The target is a phage tail assembly chaperone from Bartonella.

Target sequence: MMDNHRLEALLVKALKNRLENETILHIPEAGVLLWNIFTKLSATRTYHMSGPNPISYTEIHAFSILTGCPLQPHHVKIIRALDDAWLEHCYSSENSKVKGKQGRSGELTTEAFDAIFG

Starting minibinder sequence: SGEFQRFMYLFMYKISRGEPPKEILRLLRRYVRKNRSKLSKSPMKLARRVDRYLVMKDREARAAAN

Folding the sequences together gives this model.
């Protein structure tokens, strides 16, 4: 039985590795369901003109109800942690290429696309 | 460039809404053709990856229609 903090850390690390290196994704068996839920939610997220919007709690709740997949609070926390890591990659100053300008201008990289759709 | 990223987000929005892959693909290819001289290696890599994804999704859509 895997601790929730360890599972979260492993999943977030797997995502970060994929975002940085395009390596083979290593998802622990205990996290496969949550990983798949994250990618499905990410595939239907909304976008503003300058980048992706976060996956909302409302969207997570709707997914849980509509797909019949009950989520515990720690599952929701892990999904949000994955989303935060993905968004951080898109909105980092290096990836955003926002020079001399602040604001929420994100960058869609090949790695970010592949993490969700690849 | 900021223009390229705005178009990529438009294409991602269309994908997320489930618009026909063939239509999105036509728009992507038109954009790439019109802007080829302004697109460096990294934007072109992403555009090719999205193109490949849309080709696959179009194939799946046509197979399901049979």
């Amino acid at each position: 039985m895997m601790d929730n903090h360890r599972l979260e850390a492993l999943l977030v690390k797997a995502l970060k590795n994929r975002l940085e290196n395009e390596t083979i994704l290593h998802i622990p068996e205990a996290g496969v369901l949550l990983w798949n839920i994250f990618t499905k939610l990410s595939a239907t997220r909304t976008y503003h003109m300058s980048g992706p919007n976060p996956i909302s709690y409302t969207e997570i709740h709707a997914f849980s109800i509509l797909t019949g997949c009950p989520l515990q609070p720690h599952h929701v926390k892990i999904i949000r942690a994955l989303d935060d890591a993905w968004l951080e990659h898109c909105y980092s100053s290096e990836n955003s290429k926002v020079k001399g300008k602040q604001g929420r201008s994100g960058e869609l990289t090949t790695e970010a696309f592949d993490a969700i759709f690849g | 460039s900021g223009e390229f990223q705005r178009f990529m987000y438009l294409f991602m929005y269309k994908i997320s809404r489930g618009e026909p892959p063939k239509e999105i693909l036509r728009l992507l290819r038109r954009y790439v053709r019109k802007n080829r001289s302004k697109l460096s290696k990294s934007p072109m890599k992403l555009a090719r990856r999205v193109d490949r994804y849309l080709v696959m999704k179009d194939r799946e859509a046509r197979a399901a229609a049979n």

Every complex described here is modeled, and every binding outcome is a prediction rather than a measurement.

Should I prioritize a binder with phenylalanine in place of Tyr9? This helix 1 tyrosine lies against target Tyr47, Ser50, Gly51 and Pro52, and both touches and hydrogen-bonds to the target backbone from Gly106 to Leu108.

Result: No, predicted binding falls sharply, and the starting design remains the parent. The mutant has no reliable modeled placement. Phenylalanine lacks the hydroxyl, but whether that loss is responsible is unclear.

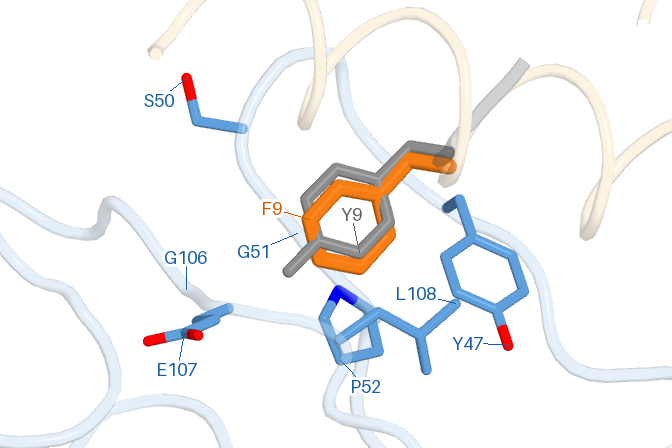
Phenylalanine (orange) in place of Tyr9 (gray), overlaid on the parent's pose, with target residues including Tyr47, Pro52 and Leu108 in blue. Dashes in these pictures mark polar contacts in a single prediction; the text goes by what most predictions agree on, which may be fewer bonds.

What does glycine in place of Tyr13 do to the interaction? This tyrosine, also on binder helix 1, only grazes target Tyr47.

Result: It greatly tightens the predicted interaction, and this mutant becomes the parent. Gly13 also grazes Tyr47, but binder Ser16 gains hydrogen bonds to the backbone of target Ala43 and Arg45, while binder Leu46 loses its packing with target Thr109 and Phe113. Removing a bulky ring probably lets helix 1 settle close enough for the serine to reach.

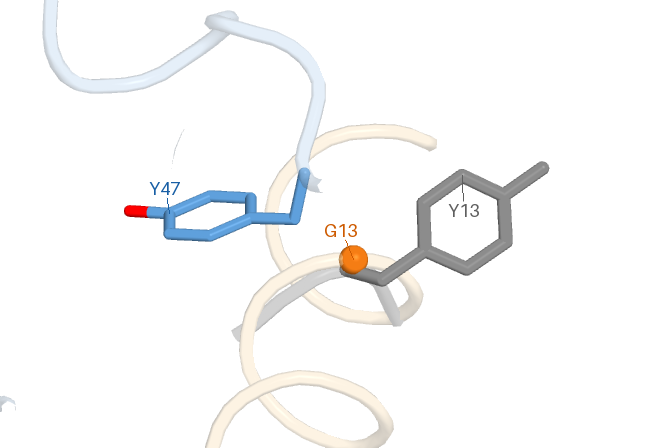
Glycine in place of Tyr13, beside target Tyr47.

Does lysine in place of Gln5 affect binding? The glutamine, early in binder helix 1, rests on target Glu107 and hydrogen-bonds to the backbone of Leu108.

Result: It seems to: predicted binding weakens greatly, and no dependable complex emerges. Although lysine could complement the glutamate's charge, it may be unable to reproduce the amide's hydrogen bond.

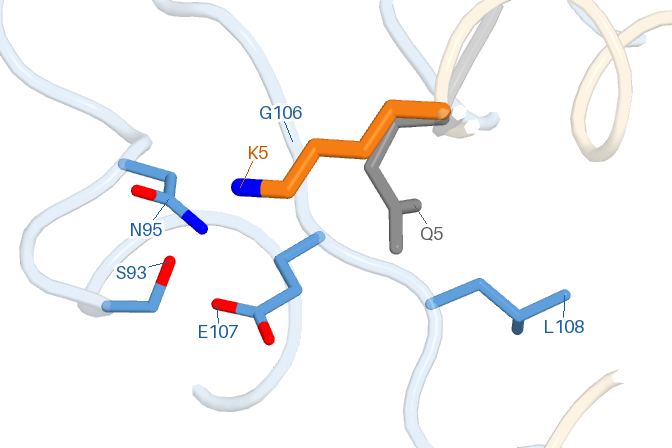
Lysine in place of Gln5, overlaid on the parent's pose near target Gly106, Glu107 and Leu108.

Is valine in place of Arg49 worth prioritizing? From binder helix 3, the arginine lies against target Thr110, Phe113 and Asp114, forming a salt bridge with the aspartate.

Result: No, expected binding drops steeply, and the binder's position becomes uncertain. Short, uncharged valine cannot make the salt bridge and probably gives up packing too.

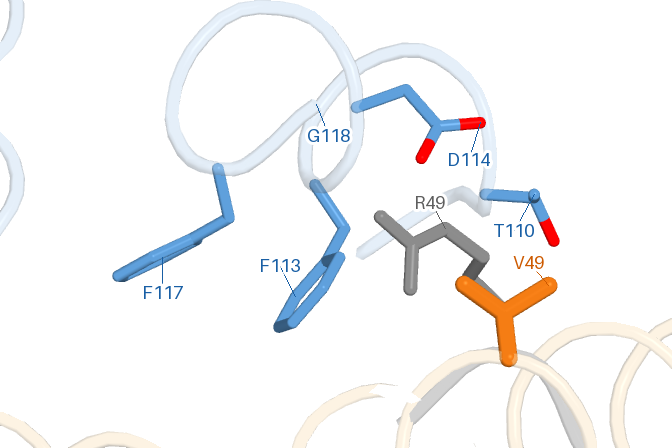
Valine in place of Arg49, overlaid on the parent's pose near target Thr110, Phe113 and Asp114.

What happens to the interaction with lysine in place of Arg6 and isoleucine in place of Arg49? Binder Arg6, on helix 1, brushes target Met49, while binder Arg49 pairs with target Asp114.

Result: The predicted interaction loosens greatly, with no convincing arrangement of the chains. The two effects cannot be separated, but isoleucine, like valine, removes the charge facing Asp114, which is a plausible cause.

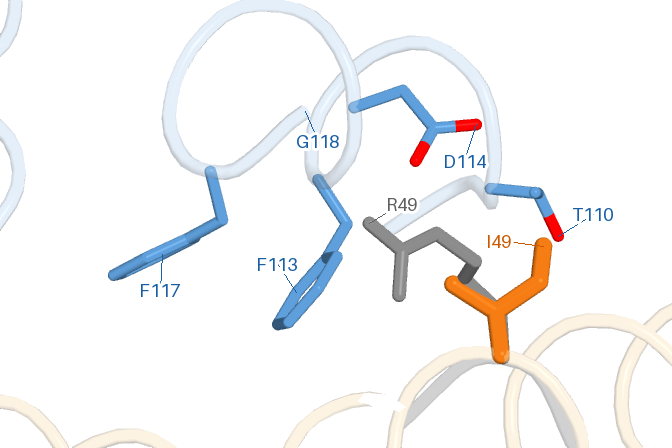
Isoleucine in place of Arg49, overlaid on the parent's pose near target Phe113, Asp114 and Phe117.

Does threonine in place of Ser16 change binding? This helix 1 serine touches target Thr44 and hydrogen-bonds to the target backbone at Ala43 and Arg45.

Result: It appears to: computed binding is much weaker, and the mutant cannot be placed reliably. Threonine keeps a hydroxyl, so its extra methyl may crowd the target backbone or turn the hydroxyl away.

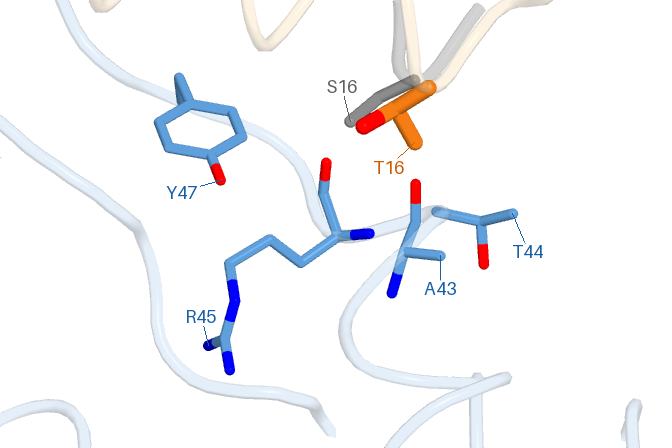
Threonine in place of Ser16, overlaid on the parent's pose near target Ala43, Thr44 and Arg45.

Should I favor isoleucine in place of Gln5? The binder's glutamine contacts target Glu107 and bonds to the Leu108 backbone.

Result: No, predicted binding falls a long way, leaving no trustworthy pose. Isoleucine's side chain cannot hydrogen-bond, and together with the lysine mutant this suggests that the target loop prefers a neutral amide.

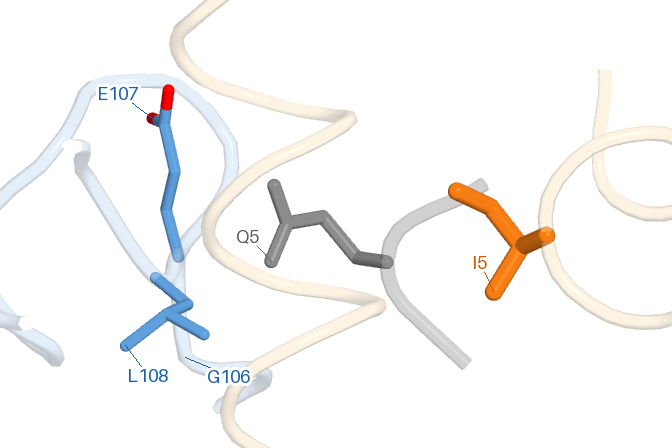
Isoleucine in place of Gln5, overlaid on the parent's pose near target Gly106, Glu107 and Leu108.

What does alanine in place of Tyr9 do to the interaction? The binder's ring spans two target loops, one carrying Tyr47 and Pro52, the other offering backbone hydrogen bonds from Gly106 to Leu108.

Result: Nothing notable; the predicted interaction holds, and the parent keeps tyrosine. Ala9 only skims target Tyr47, His48, Met49 and Gly51, while binder Leu46 regains contact with target Thr109. The ring and its hydrogen bonds seem dispensable, though the contacts do not explain why losing so much costs so little.

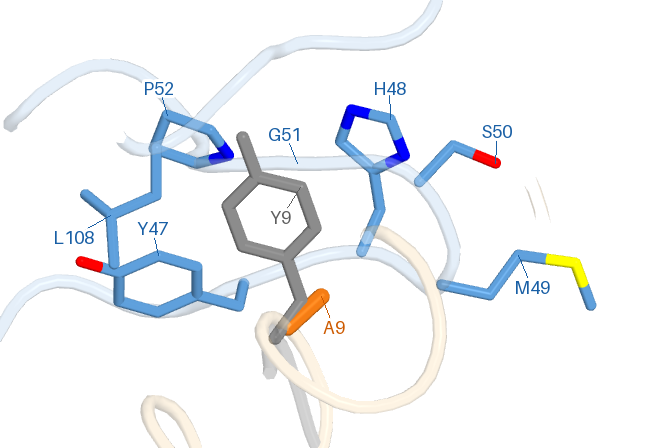
Alanine in place of Tyr9, with target Tyr47 through Pro52 and Leu108.

Is binding affected by phenylalanine in place of Tyr9 plus aspartate in place of Ser42? Binder Tyr9 bridges the two target loops, whereas Ser42, on helix 3, has no lasting target contact.

Result: It seems so: modeled binding weakens greatly, without a well-defined complex. The phenylalanine, the added negative charge or their combination could be responsible.

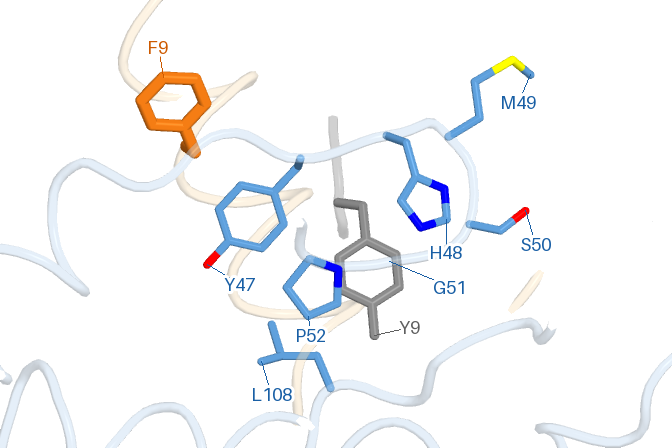
Phenylalanine in place of Tyr9, overlaid on the parent's pose near target Tyr47 through Pro52 and Leu108.

Does glutamate in place of Tyr9 deserve priority? The binder's tyrosine sits among target Tyr47, Pro52 and Leu108 and bonds to nearby backbone.

Result: No, expected binding falls sharply, and the pose is unresolved. Since alanine is tolerated, the likelier problem is burying a charge among largely nonpolar neighbors, rather than losing the ring.

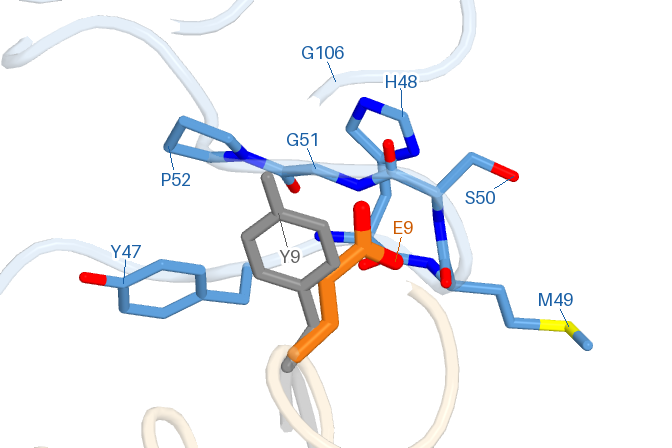
Glutamate in place of Tyr9, overlaid on the parent's pose near target Tyr47, Pro52 and Gly106.

What do asparagine in place of Ser16 and threonine in place of Arg49 do to the interaction? The binder's serine bonds to target Ala43 and Arg45, and its arginine pairs with target Asp114.

Result: They loosen the predicted interaction greatly. Asn16 keeps target Thr44 and the Arg45 backbone bond but loses the bond to Ala43. Thr49 still touches target Thr110 and Phe113 but loses Asp114, and binder Tyr9 no longer packs against target Gly106. Both missing polar links may contribute.

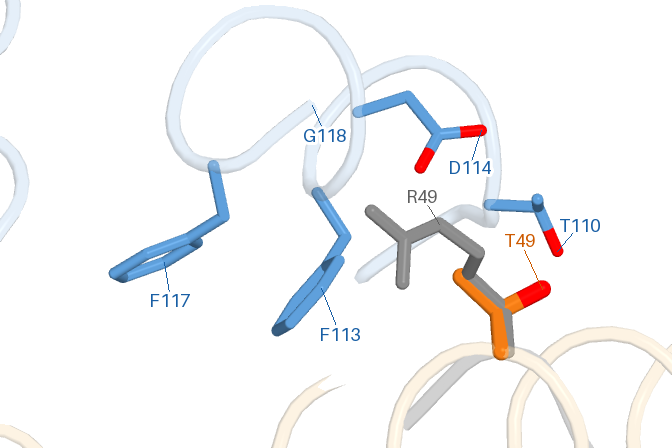
Threonine in place of Arg49, with target Thr110, Phe113 and Asp114.

Do serine in place of Ile15 and aspartate in place of Leu46 alter binding? Ile15, on binder helix 1, leans on target Phe117. Leu46, on helix 3, meets target Leu108 and hydrogen-bonds through its own backbone to target Thr110.

Result: Apparently so: predicted binding is far weaker, with no credible placement. Both substitutions put polar groups against hydrophobic target side chains, so either could be costly.

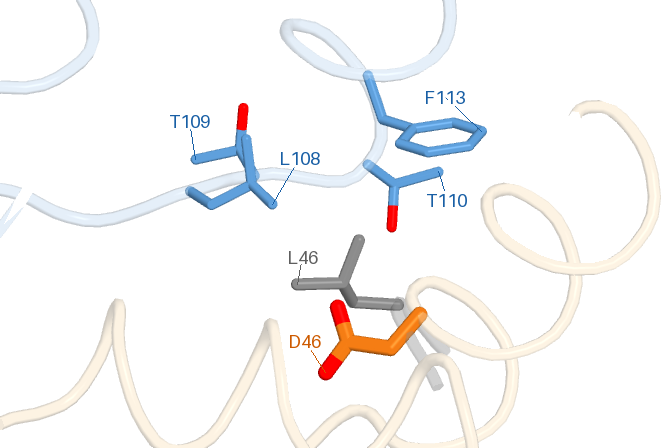
Aspartate in place of Leu46, overlaid on the parent's pose near target Leu108, Thr110 and Phe113.

Should I prioritize glutamate in place of Lys34? This lysine on binder helix 2 makes no consistent contact with the target.

Result: There is no particular reason to; predicted binding is about the same, and the parent stays. Glu34 also lacks a steady target partner, which probably explains why reversing the charge matters little.

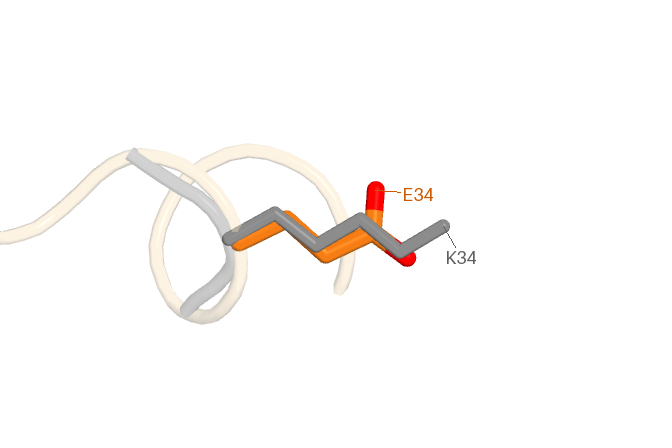
Glutamate in place of Lys34, with no target residue near enough to show.

How does the interaction respond to valine in place of Ser16? The binder's serine sits against target Thr44 and bonds to the backbone on either side of it.

Result: The modeled interaction becomes much looser. Val16 still touches Thr44, but both hydrogen bonds disappear, and binder Ile15 loses target Phe117. A branched side chain without a hydroxyl seems poorly suited to this close, polar approach.

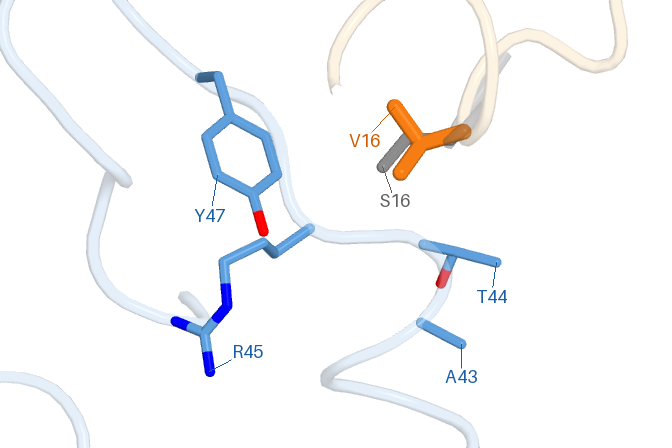
Valine in place of Ser16, with target Ala43, Thr44, Arg45 and Tyr47.

Do phenylalanine in place of Tyr9 and arginine in place of Lys45 affect binding? Binder Tyr9 touches both target loops, while Lys45, on helix 3, rests on target Thr110 and forms a salt bridge with Glu111.

Result: They seem to: predicted binding improves, and this mutant becomes the parent. Phe9 keeps the tyrosine's packing without its hydrogen bonds, and binder Arg45 keeps the lysine's partners. Arginine's broader charged group may engage Glu111 better, but it is never tested alone, so the gain belongs to the pair. The contacts do not explain why phenylalanine fares better here than in earlier mutants.

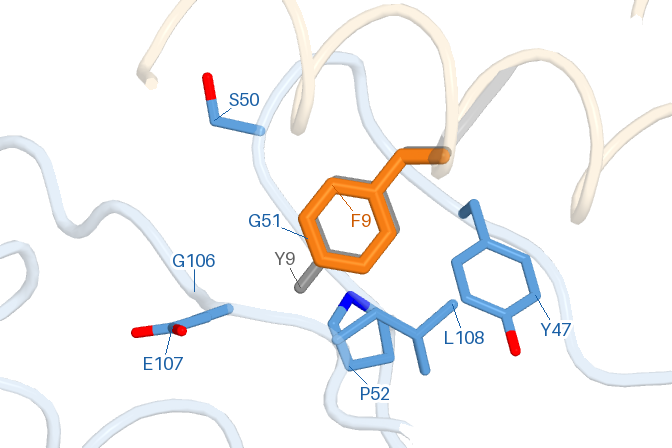
Phenylalanine in place of Tyr9, with target Tyr47, Pro52 and Gly106 through Leu108.

Should I choose a binder with leucine in place of Phe9 and methionine in place of Leu46? The binder's ring lies between the two target loops, and Leu46 contacts target Leu108 and, through its backbone, Thr110.

Result: No, computed binding drops steeply, and no reliable pose is found. Both side chains remain hydrophobic, so shape may matter at one or both positions.

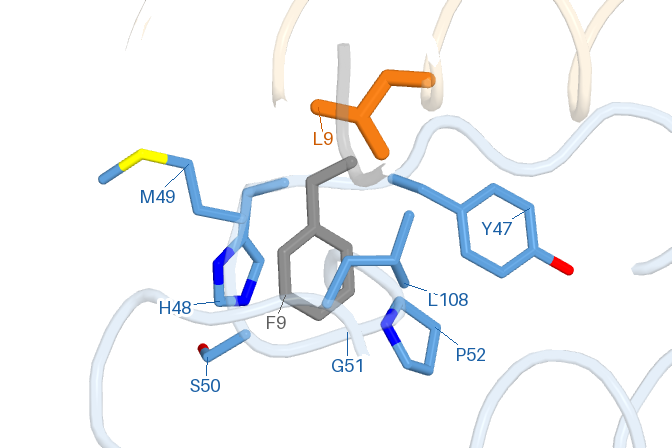
Leucine in place of Phe9, with target Tyr47 through Pro52 and Leu108.

What do lysine in place of Gly13 and alanine in place of Ser16 do to the interaction? The binder's glycine lightly meets target Tyr47, and its serine bonds to the backbone of target Ala43 and Arg45.

Result: They greatly loosen the predicted interaction. Lys13 brushes target Tyr47 and Glu94, while Ala16 now lies against target Leu108, suggesting that the binder has shifted. Renewed bulk at position 13, the missing hydroxyl or both may undo the close fit of helix 1.

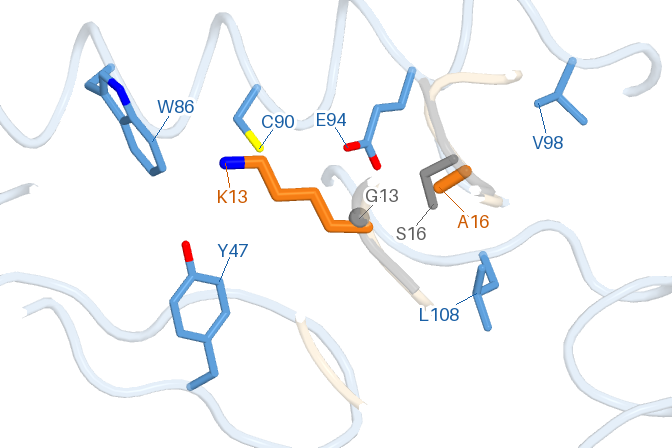
Lysine in place of Gly13 and alanine in place of Ser16, with the parent overlaid on the mutant's pose near target Tyr47, Glu94 and Leu108.

Does binding change with glutamate in place of Gln5 and tryptophan in place of Phe9? Binder Gln5 touches target Glu107 and bonds to the Leu108 backbone, and Phe9 packs between the target loops.

Result: It seems to: predicted binding weakens greatly, the placement is uncertain, and the parent is retained. Glutamate may be repelled by Glu107 and tryptophan may be too large, but neither effect is isolated.

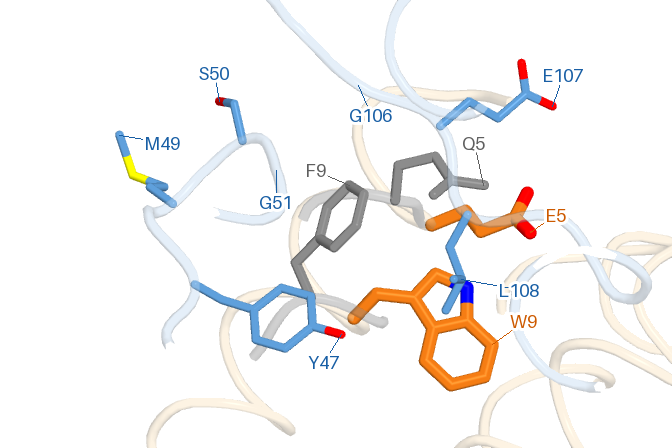
Glutamate in place of Gln5 and tryptophan in place of Phe9, overlaid on the parent's pose near target Tyr47, Glu107 and Leu108.

The best design overall carries phenylalanine in place of Tyr9, glycine in place of Tyr13 and arginine in place of Lys45. It is predicted to bind far better than the start, with a confidently modeled interface.

Final sequence: SGEFQRFMFLFMGKISRGEPPKEILRLLRRYVRKNRSKLSKSPMRLARRVDRYLVMKDREARAAAN

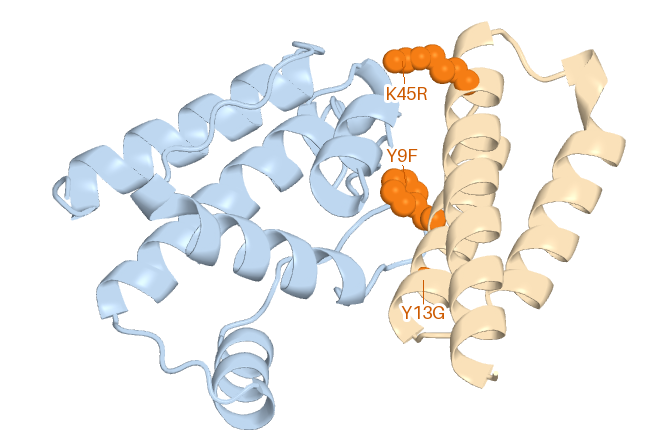
The final complex, with the target pale blue, the binder pale orange and the substituted side chains as orange spheres.

The predictions favor a binder that covers the target's hydrophobic Tyr47, Leu108, Phe113 and Phe117 with nonpolar or aromatic side chains: Met12 and Ile15 on helix 1, and Leu46, Val50 and Tyr53 on helix 3. Around these, they favor neutral hydrogen-bonding groups facing target backbone, namely Gln5 toward Leu108 and a small, unbranched Ser16 toward Ala43 and Arg45, with binder Gly13 apparently making room. On helix 3 they favor long, positive side chains, with binder Arg45 and Arg49 pairing with target Glu111 and Asp114.

Binder position 9 depends on context: alanine does about as well as tyrosine, and phenylalanine is favored only alongside arginine at 45. The predictions argue against replacing Gln5, Ser16 or Arg49, restoring bulk at 13, or putting a negative charge at 9. Less certainly, since the evidence comes from a double mutant, they also discourage polar side chains at 15 and 46.